Q: The target is the type III needle complex assembly protein from Enterobacterales.

Target sequence: MSLLNNIVVLLNRCEMHQRRCDIAVFQIKQKEQKLDKKLEEIELKRKHLKTLLYLQKPEGKMNKTGLYAIQRRLAIVRRQLTELNLKEVPIQEKKMEYQKEKEKVMQERQYWLRKSDKYHHWQKVQKKLRRMAQLKQEETEMEEIITCKKK

Starting binder: DDYERFFRILFRRDDDDDDSDDDEEAAYRMRRLLDKISAAFNRLKKSDDDDDDEQEEIEDKIDDLLEELYEILFEAQ

Predicted complex (target, then binder):
């Protein structure tokens, strides 16, 4: 088997590995999108709770019972904001993990791309060697023709 | 097959340039290298498509052998 045909096998394998990396990146992006949706939901809830904090301001005439009820509702809202912040932390941590995993896959893809470039360079080298061998053979055949004519 | 023919054509000595001991050793090393490359590609073709570790090992060996071939062809070793 010729080395040119065998190098095509290596190039096809490089392409296969690049496609596997592309699929992995796509899957990681889908997981990131799910986390982004959860973060959006948390942010909407946070905005709603902050609006509730602002709207709990005392109205003009309030007795002690009304003021105590406002303070109790404010404490509940502040606790819910704290719970949202605690929920957000592991989501942000997981998103950072996916970003690192995606980076690793992209570096792997770059490795296969560099190998593919190396094999393409090798194909160019061998095409040049084939051309040089062909020219040398044609030169030898021409010399034989000239020798026959001098007879 | 093609590479052996290309090698013989490209490195065919015209005439009297004889460091024959060095040339014979270089030719022996080239033949042995081409045999190793051919054997490694045959191993890759026979390997289990699902055994990524085996295929990676064989590919790494092929890469090393191709690098050695490049050095012989273009660095005048």
């Amino acid at each position: 088997m010729s080395l040119l045909n065998n190098i095509v096998v290596l190039l096809n394998r490089c392409e296969m590995h690049q496609r596997r990396c592309d699929i992995a990146v796509f899957q990681i992006k889908q997981k990131e999108q799910k986390l982004d949706k959860k973060l959006e939901e948390i942010e909407l809830k946070r905005k709603h709770l902050k609006t509730l904090l602002y709207l709990q301001k005392p109205e003009g005439k309030m007795n002690k019972t009304g003021l105590y009820a406002i303070q109790r509702r404010l404490a509940i809202v502040r606790r819910q904001l704290t719970e949202l912040n605690l929920k957000e932390v592991p989501i942000q941590e997981k998103k950072m993990e996916y970003q690192k995993e995606k980076e690793k896959v992209m570096q792997e893809r770059q490795y296969w791309l560099r190998k593919s470039d190396k094999y393409h360079h090798w194909q160019k080298v061998q095409k040049k060697l084939r051309r040089m061998a062909q020219l040398k053979q044609e030169e030898t055949e021409m010399e034989e023709i000239i020798t026959c004519k001098k007879k | 097959d093609d590479y052996e023919r290309f090698f013989r054509i490209l490195f065919r000595r015209d005439d009297d340039d004889d460091d024959s001991d060095d040339d014979e050793e270089a030719a022996y090393r080239m033949r042995r290298l081409l045999d190793k490359i051919s054997a490694a590609f045959n191993r890759l073709k026979k390997s289990d498509d699902d055994d990524d570790d085996e295929q990676e090992e064989i590919e790494d060996k092929i890469d090393d052998l191709l690098e050695e071939l490049y050095e012989i062809l273009f660095e005048a070793q």

A: All structures and changes in binding described here are computed predictions, not measurements.

Q: What does K45W, in the binder's second helix, do?

A: It ranks lower than the starting design, which stays. Lys45 hydrogen-bonds to target Asn6, and with tryptophan there the binder has no reliable placement. The bulky ring may fit poorly beside that small polar residue.

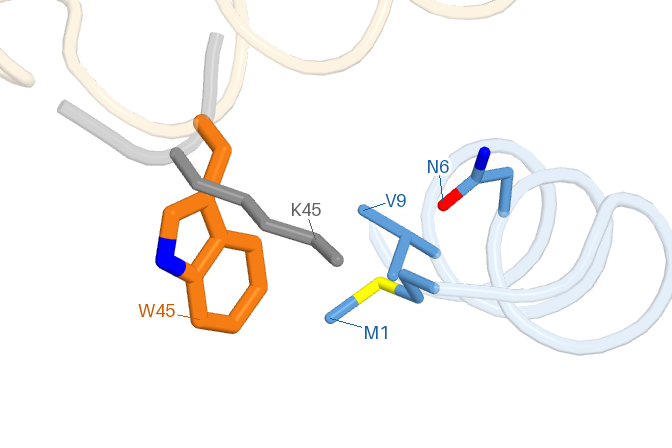
K45W near target Met1, Asn6 and Val9, with the old side chain gray, the new one orange and target residues blue. Dashes in these pictures mark polar contacts in a single prediction; the description keeps to bonds found in a majority of the models.

Q: What about D1T+Y3V, at the binder's N-terminus?

A: Predicted binding is essentially unchanged, so neither is kept. Position 1 gives up only a glancing contact. Tyr3 rests against target Leu3 and Gln126, whereas Val3 meets target Leu129, possibly an even trade.

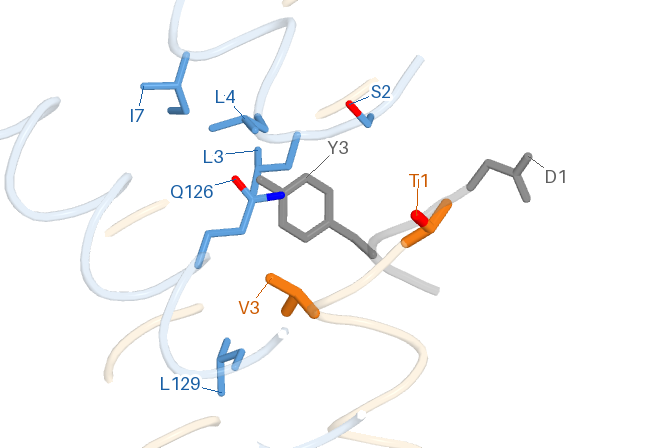
D1T+Y3V with target Leu3, Gln126 and Leu129.

Q: And F41M, in the second helix?

A: It ranks about level and is set aside. The flexible methionine stays against target Asn6 but exchanges target Leu10 for Ile7 as the binder shifts.

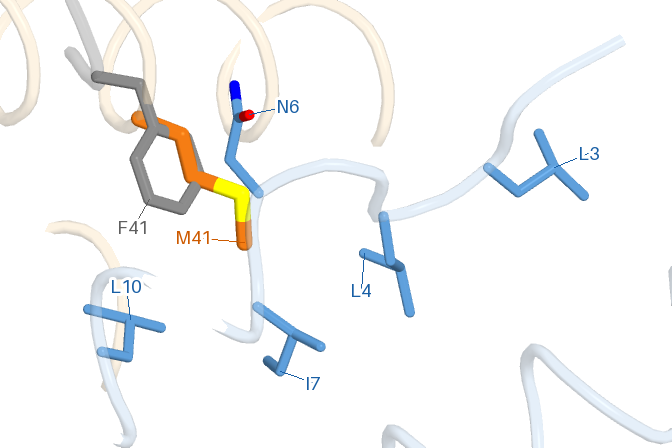
F41M with target Asn6, Ile7 and Leu10.

Q: How does D52F, in the third helix, fare?

A: Computed binding goes up, making this the best design so far. Asp52's salt bridge to target Arg20 gives way to phenylalanine packing against target Tyr111. The binder repositions, and its Phe41 reaches target Ile7 and Trp122. Burying aromatic surface may be worth more here than the charge pair.

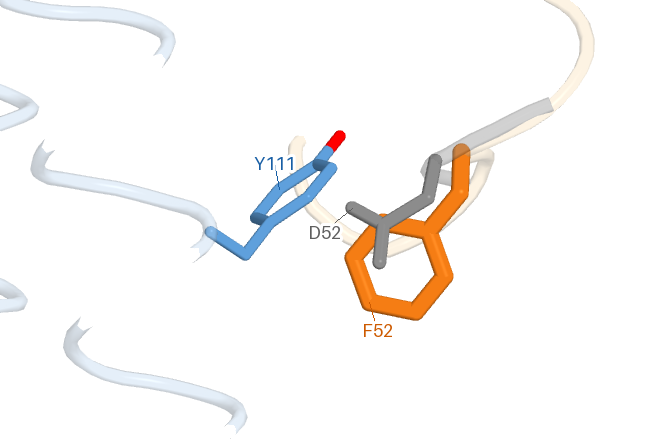
D52F with target Tyr111, the old binder overlaid on the new pose.

Q: What happens with E59R, further along that helix?

A: Predicted affinity falls sharply, and Glu59 stays. It forms a salt bridge with target Lys115, hydrogen-bonds to Tyr119 and lies against Trp122. The arginine variant has no dependable pose, plausibly because target Lys115 and Lys118 repel its positive charge.

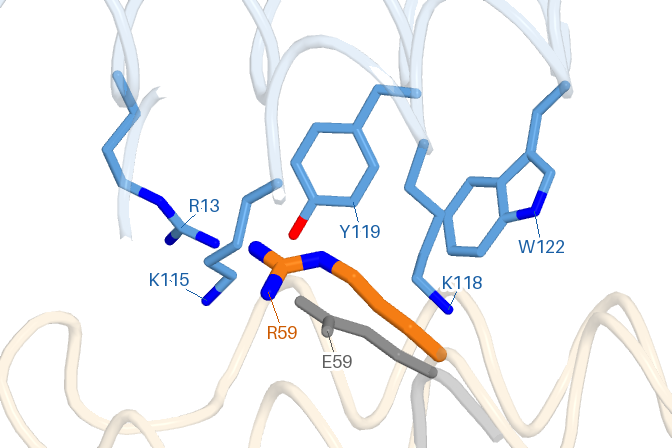
E59R overlaid on the earlier pose, with target Lys115, Lys118, Tyr119 and Trp122.

Q: What comes of D1M+Q55E+Y70L?

A: Predicted binding is much weaker, and all three are dropped. Beforehand, Asp1 only grazes the target, while in the third helix Gln55 hydrogen-bonds to target Lys115 and Tyr70 leans on target Val125. The variant cannot be placed with confidence, and no single edit can be blamed.

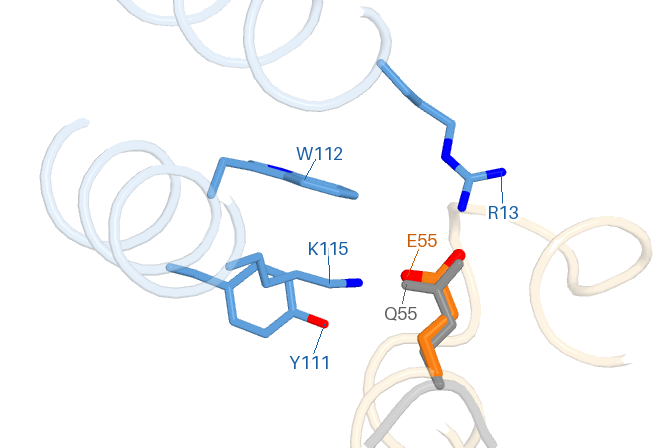
Q55E overlaid on the earlier pose, with target Arg13, Tyr111, Trp112 and Lys115.

Q: And E56S+L73M, both in the third helix?

A: The pair ranks higher and joins D52F in the best design so far. Leu73 touches target Leu129, and the longer methionine reaches Met132 as well, which suits that nonpolar patch. Binder Tyr3 also gains hydrogen bonding to target Gln126, though some first-helix packing is lost. Position 56 has no stable contact before or after, but the round does not separate the two edits.

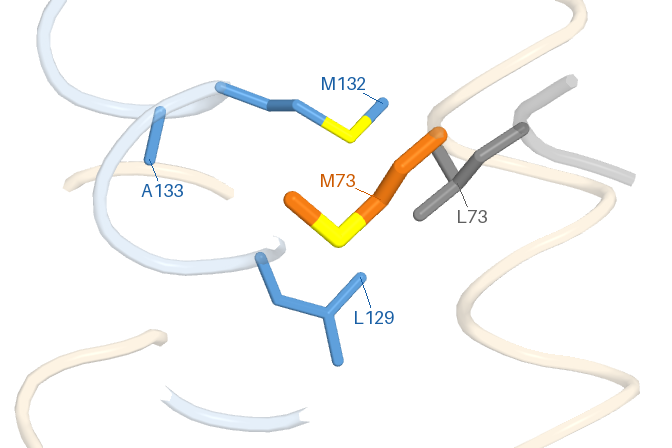
L73M with target Leu129, Met132 and Ala133.

Q: What does D1T+I62T do?

A: Computed binding goes down steeply, so the pair is discarded. Ile62, in the third helix, sits against target Trp122, while Asp1 has no lasting partner, and no convincing pose emerges after the edits. Since D1T was tolerated alongside Y3V, the likelier cause is a smaller, polar threonine replacing a hydrophobic contact.

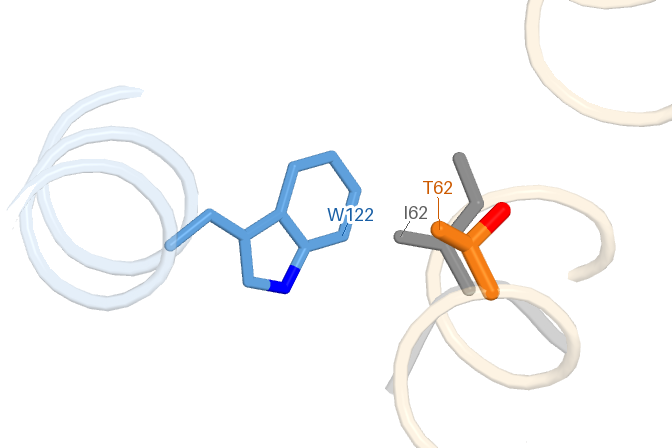
I62T overlaid on the earlier pose, with target Trp122.

Q: How about E59F+E67Q+Y70L, along the third helix?

A: Predicted binding is improved, and all three are carried forward. Position 59 loses its salt bridge to target Lys115, but phenylalanine settles among target Leu10, Arg13, Trp112 and Tyr119. Gln67 meets target Trp122, where Glu67 had no steady partner, and position 70 moves from target Lys128 and Leu129 onto that same ring as the binder shifts.

Filling a largely hydrophobic site with Phe59 is a plausible reason, though the credit belongs to the set. Y70L was also in a losing combination, so neither round shows its own effect.

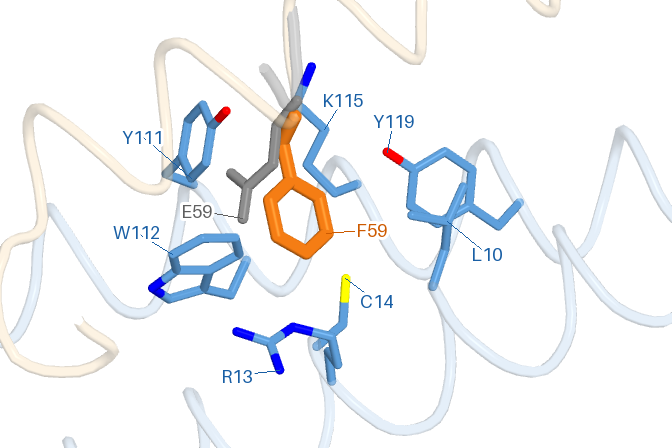
E59F with target Leu10, Arg13, Trp112 and Tyr119, the old binder overlaid on the new pose.

Q: What about L10W, in the binder's first helix?

A: Predicted affinity holds about steady, and leucine stays. A backbone hydrogen bond to target Lys136 is replaced by packing against target Leu129 and Ala133, with no evident net benefit from the larger ring.

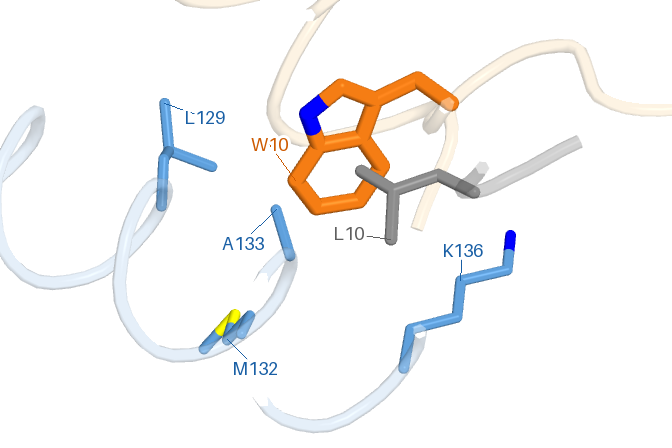
L10W with target Leu129, Ala133 and Lys136.

Q: Where does I37Y+F52E+L66I land?

A: It ranks far lower and is rejected. Phe52 lies against target Glu108, Tyr111 and Trp112; glutamate loses that packing and brings a like charge near Glu108. This looks the most damaging edit, although it is not isolated. In the second helix, Tyr37 turns a faint contact with target Asn6 into a hydrogen bond, while Ile66 keeps leucine's contact with target Trp122.

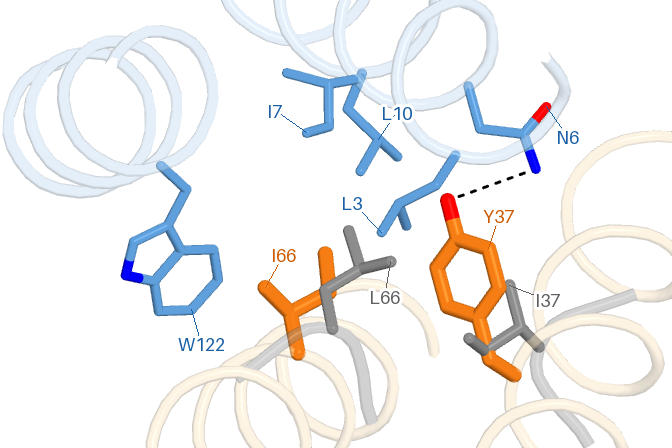
I37Y+L66I with target Leu3, Asn6 and Trp122.

Q: And S38N+Q77L, in the second helix and at the C-terminus?

A: Computed binding hardly moves, so neither is adopted. Position 38 has no settled contact either way. Leu77 keeps glutamine's contact with target Met132 and adds Ala133.

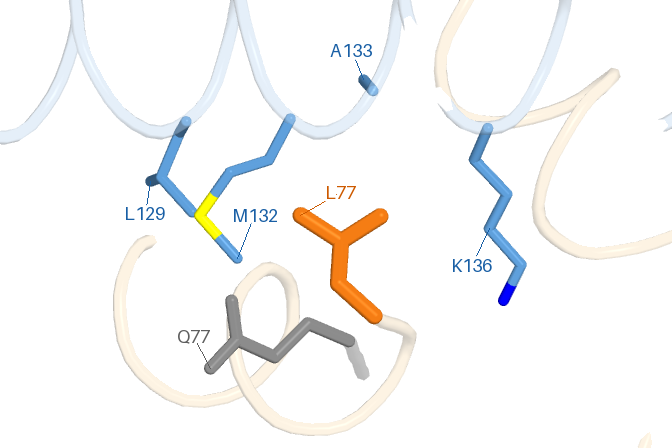
Q77L with target Met132 and Ala133.

Q: What if the pairing is R5M+Q77L?

A: This too ranks about the same and is left out. Arg5, in the first helix, has no steady partner, whereas Met5 reaches target Ala133 and Gln134. Leu77 spreads over target Leu129, Met132, Ala133 and Lys136. The contacts don't explain why the added packing brings no gain.

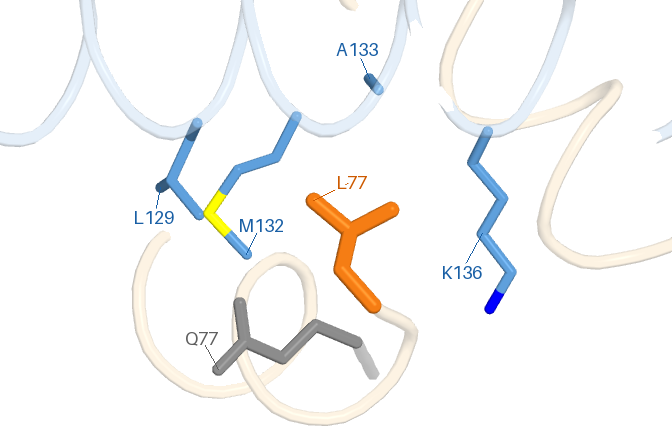
Q77L with target Leu129, Met132, Ala133 and Lys136.

Q: How does S38N+F41M do?

A: Predicted binding is about unchanged, and the best design so far stands. Asn38 gains a hydrogen bond to target Asn6, and Met41 covers target Asn6, Val9 and Leu10 as phenylalanine does. Both rounds with F41M suggest that this position need not be aromatic.

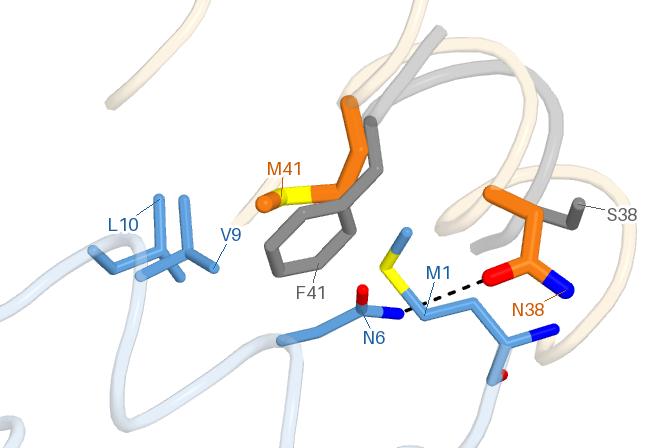
S38N+F41M with target Asn6, Val9 and Leu10.

Q: What about N42G+D50G+Q77L?

A: The ranking is much the same, and none is retained. Position 42, in the second helix, stays unengaged. Loop residue 50 loses its salt bridge to target Arg20, while Leu77 again widens its contacts around target Met132. Either the bridge matters little or the edits offset each other.

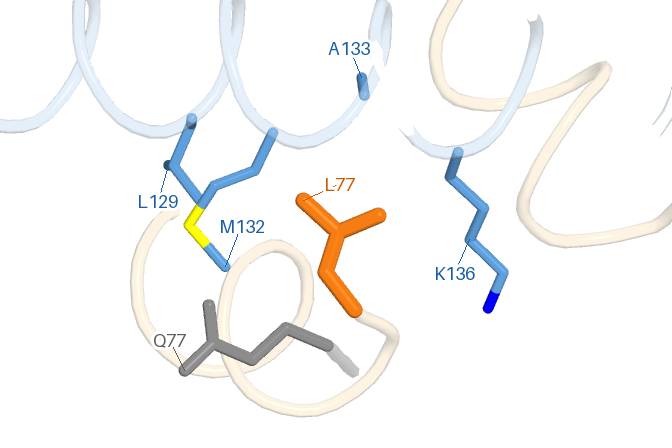
Q77L beside target Leu129, Met132, Ala133 and Lys136.

Q: What follows from I37H+D63I?

A: Predicted affinity falls a long way, and both are dropped. Asp63, in the third helix, forms salt bridges with target Lys115 and Lys118 and a hydrogen bond with Tyr119. Isoleucine keeps some packing but can make none of those bonds. That probably drives the loss, though His37, newly hydrogen-bonded to target Asn6, may contribute: both rounds that replace Ile37 rank far lower.

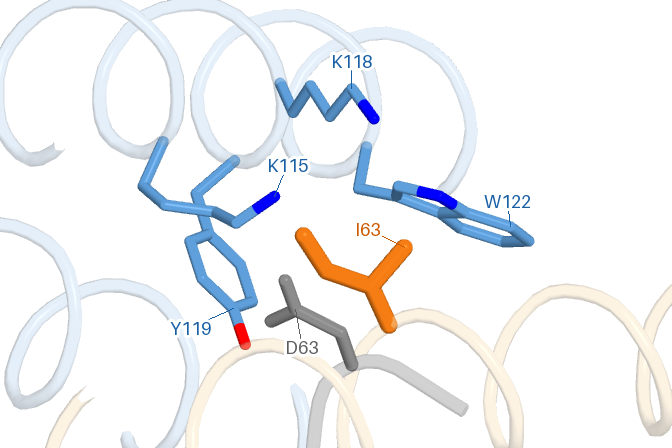
D63I with target Lys115, Lys118, Tyr119 and Trp122.

Q: And D60W, in the third helix?

A: Predicted binding is weaker, so Asp60 remains. It hydrogen-bonds to target Tyr111 and pairs with Lys115, whereas tryptophan finds no stable contact. This lone edit suggests that those polar bonds are useful.

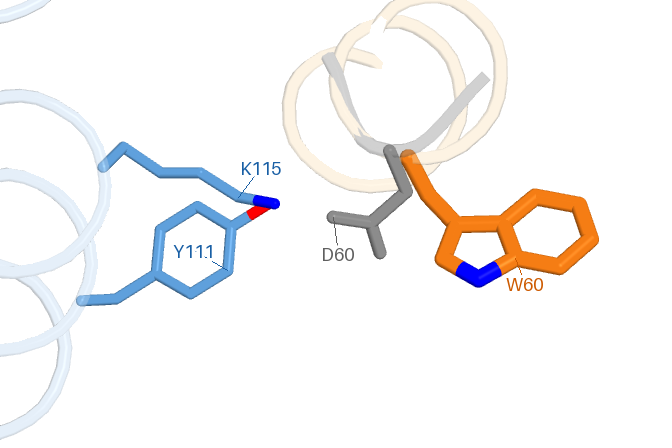
D60W with target Tyr111 and Lys115.

Q: What does S47W+S56I do?

A: Computed binding goes down heavily, and neither is kept. Loop position 47 only brushes target Arg13 in both forms. Ser56 touches target Tyr111 and shares a backbone hydrogen bond with it; Ile56 lies against Tyr111 and Trp112 without that bond. Binder Phe52 also loses Tyr111, so the branched side chain may crowd this site, though Trp47 could share the blame.

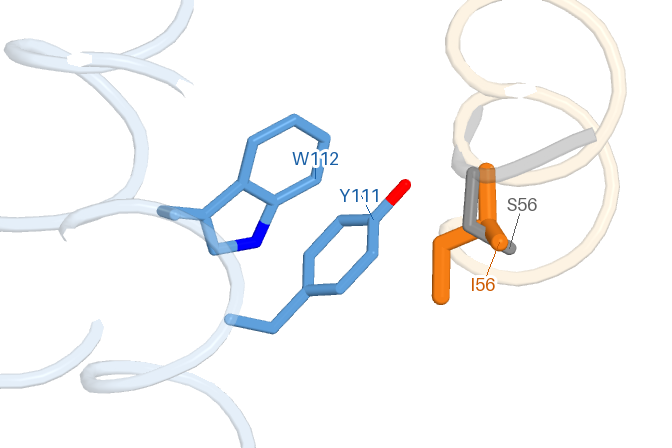
S56I with target Tyr111 and Trp112.

Q: How does K45A fare?

A: It ranks about level, and lysine stays. In the present pose, neither side chain holds a target contact. The earlier loss with tryptophan may therefore reflect its bulk, or a hydrogen bond that mattered in the starting pose.

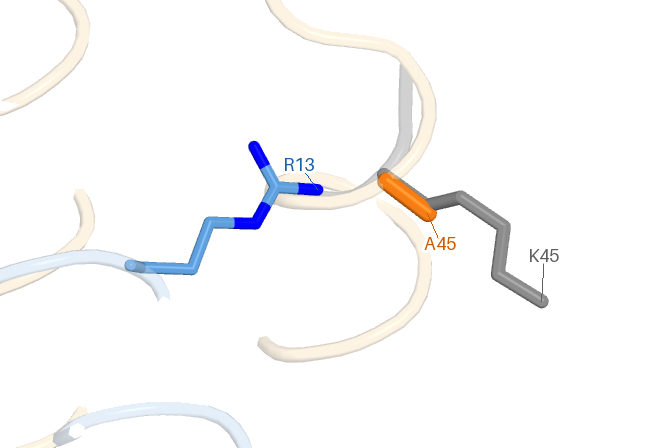
K45A with target Arg13.

Q: Which design is best overall?

A: The one carrying D52F+E56S+E59F+E67Q+Y70L+L73M. It ranks far higher than the start, and its interface is predicted with confidence.

Final sequence: DDYERFFRILFRRDDDDDDSDDDEEAAYRMRRLLDKISAAFNRLKKSDDDDFDEQSEIFDKIDDLLQELLEIMFEAQ

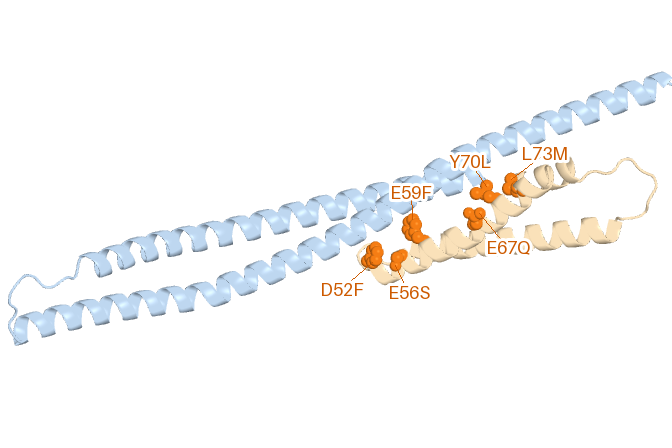
The final complex, with the target pale blue, the binder pale orange and side chains that differ from the start as orange spheres.

Q: What does this target want from a binder?

A: The predictions favor a third helix that combines hydrophobic packing with well-placed acids. Aromatic Phe52 lies against target Tyr111 and Trp112, and Phe59 sits among target Leu10, Trp112 and Tyr119, with a small serine between them at 56. Nonpolar Ile62 meets target Leu10, Leu66 and Leu70 cover target Trp122, and Met73 reaches target Leu3 and Leu129. Asp60 and Asp63 complement the target's Lys115 and Lys118 patch. On the second helix, either phenylalanine or methionine serves at 41.

The predictions disfavor arginine at 59 and tryptophan at 60 or, in the starting pose, at 45. Combined edits also argue, less directly, against an acid at 52, bulk at 56, a polar residue at 62 and loss of the acid at 63. Extra hydrophobic contact at binder positions 5, 10 and 77 brings no clear predicted gain.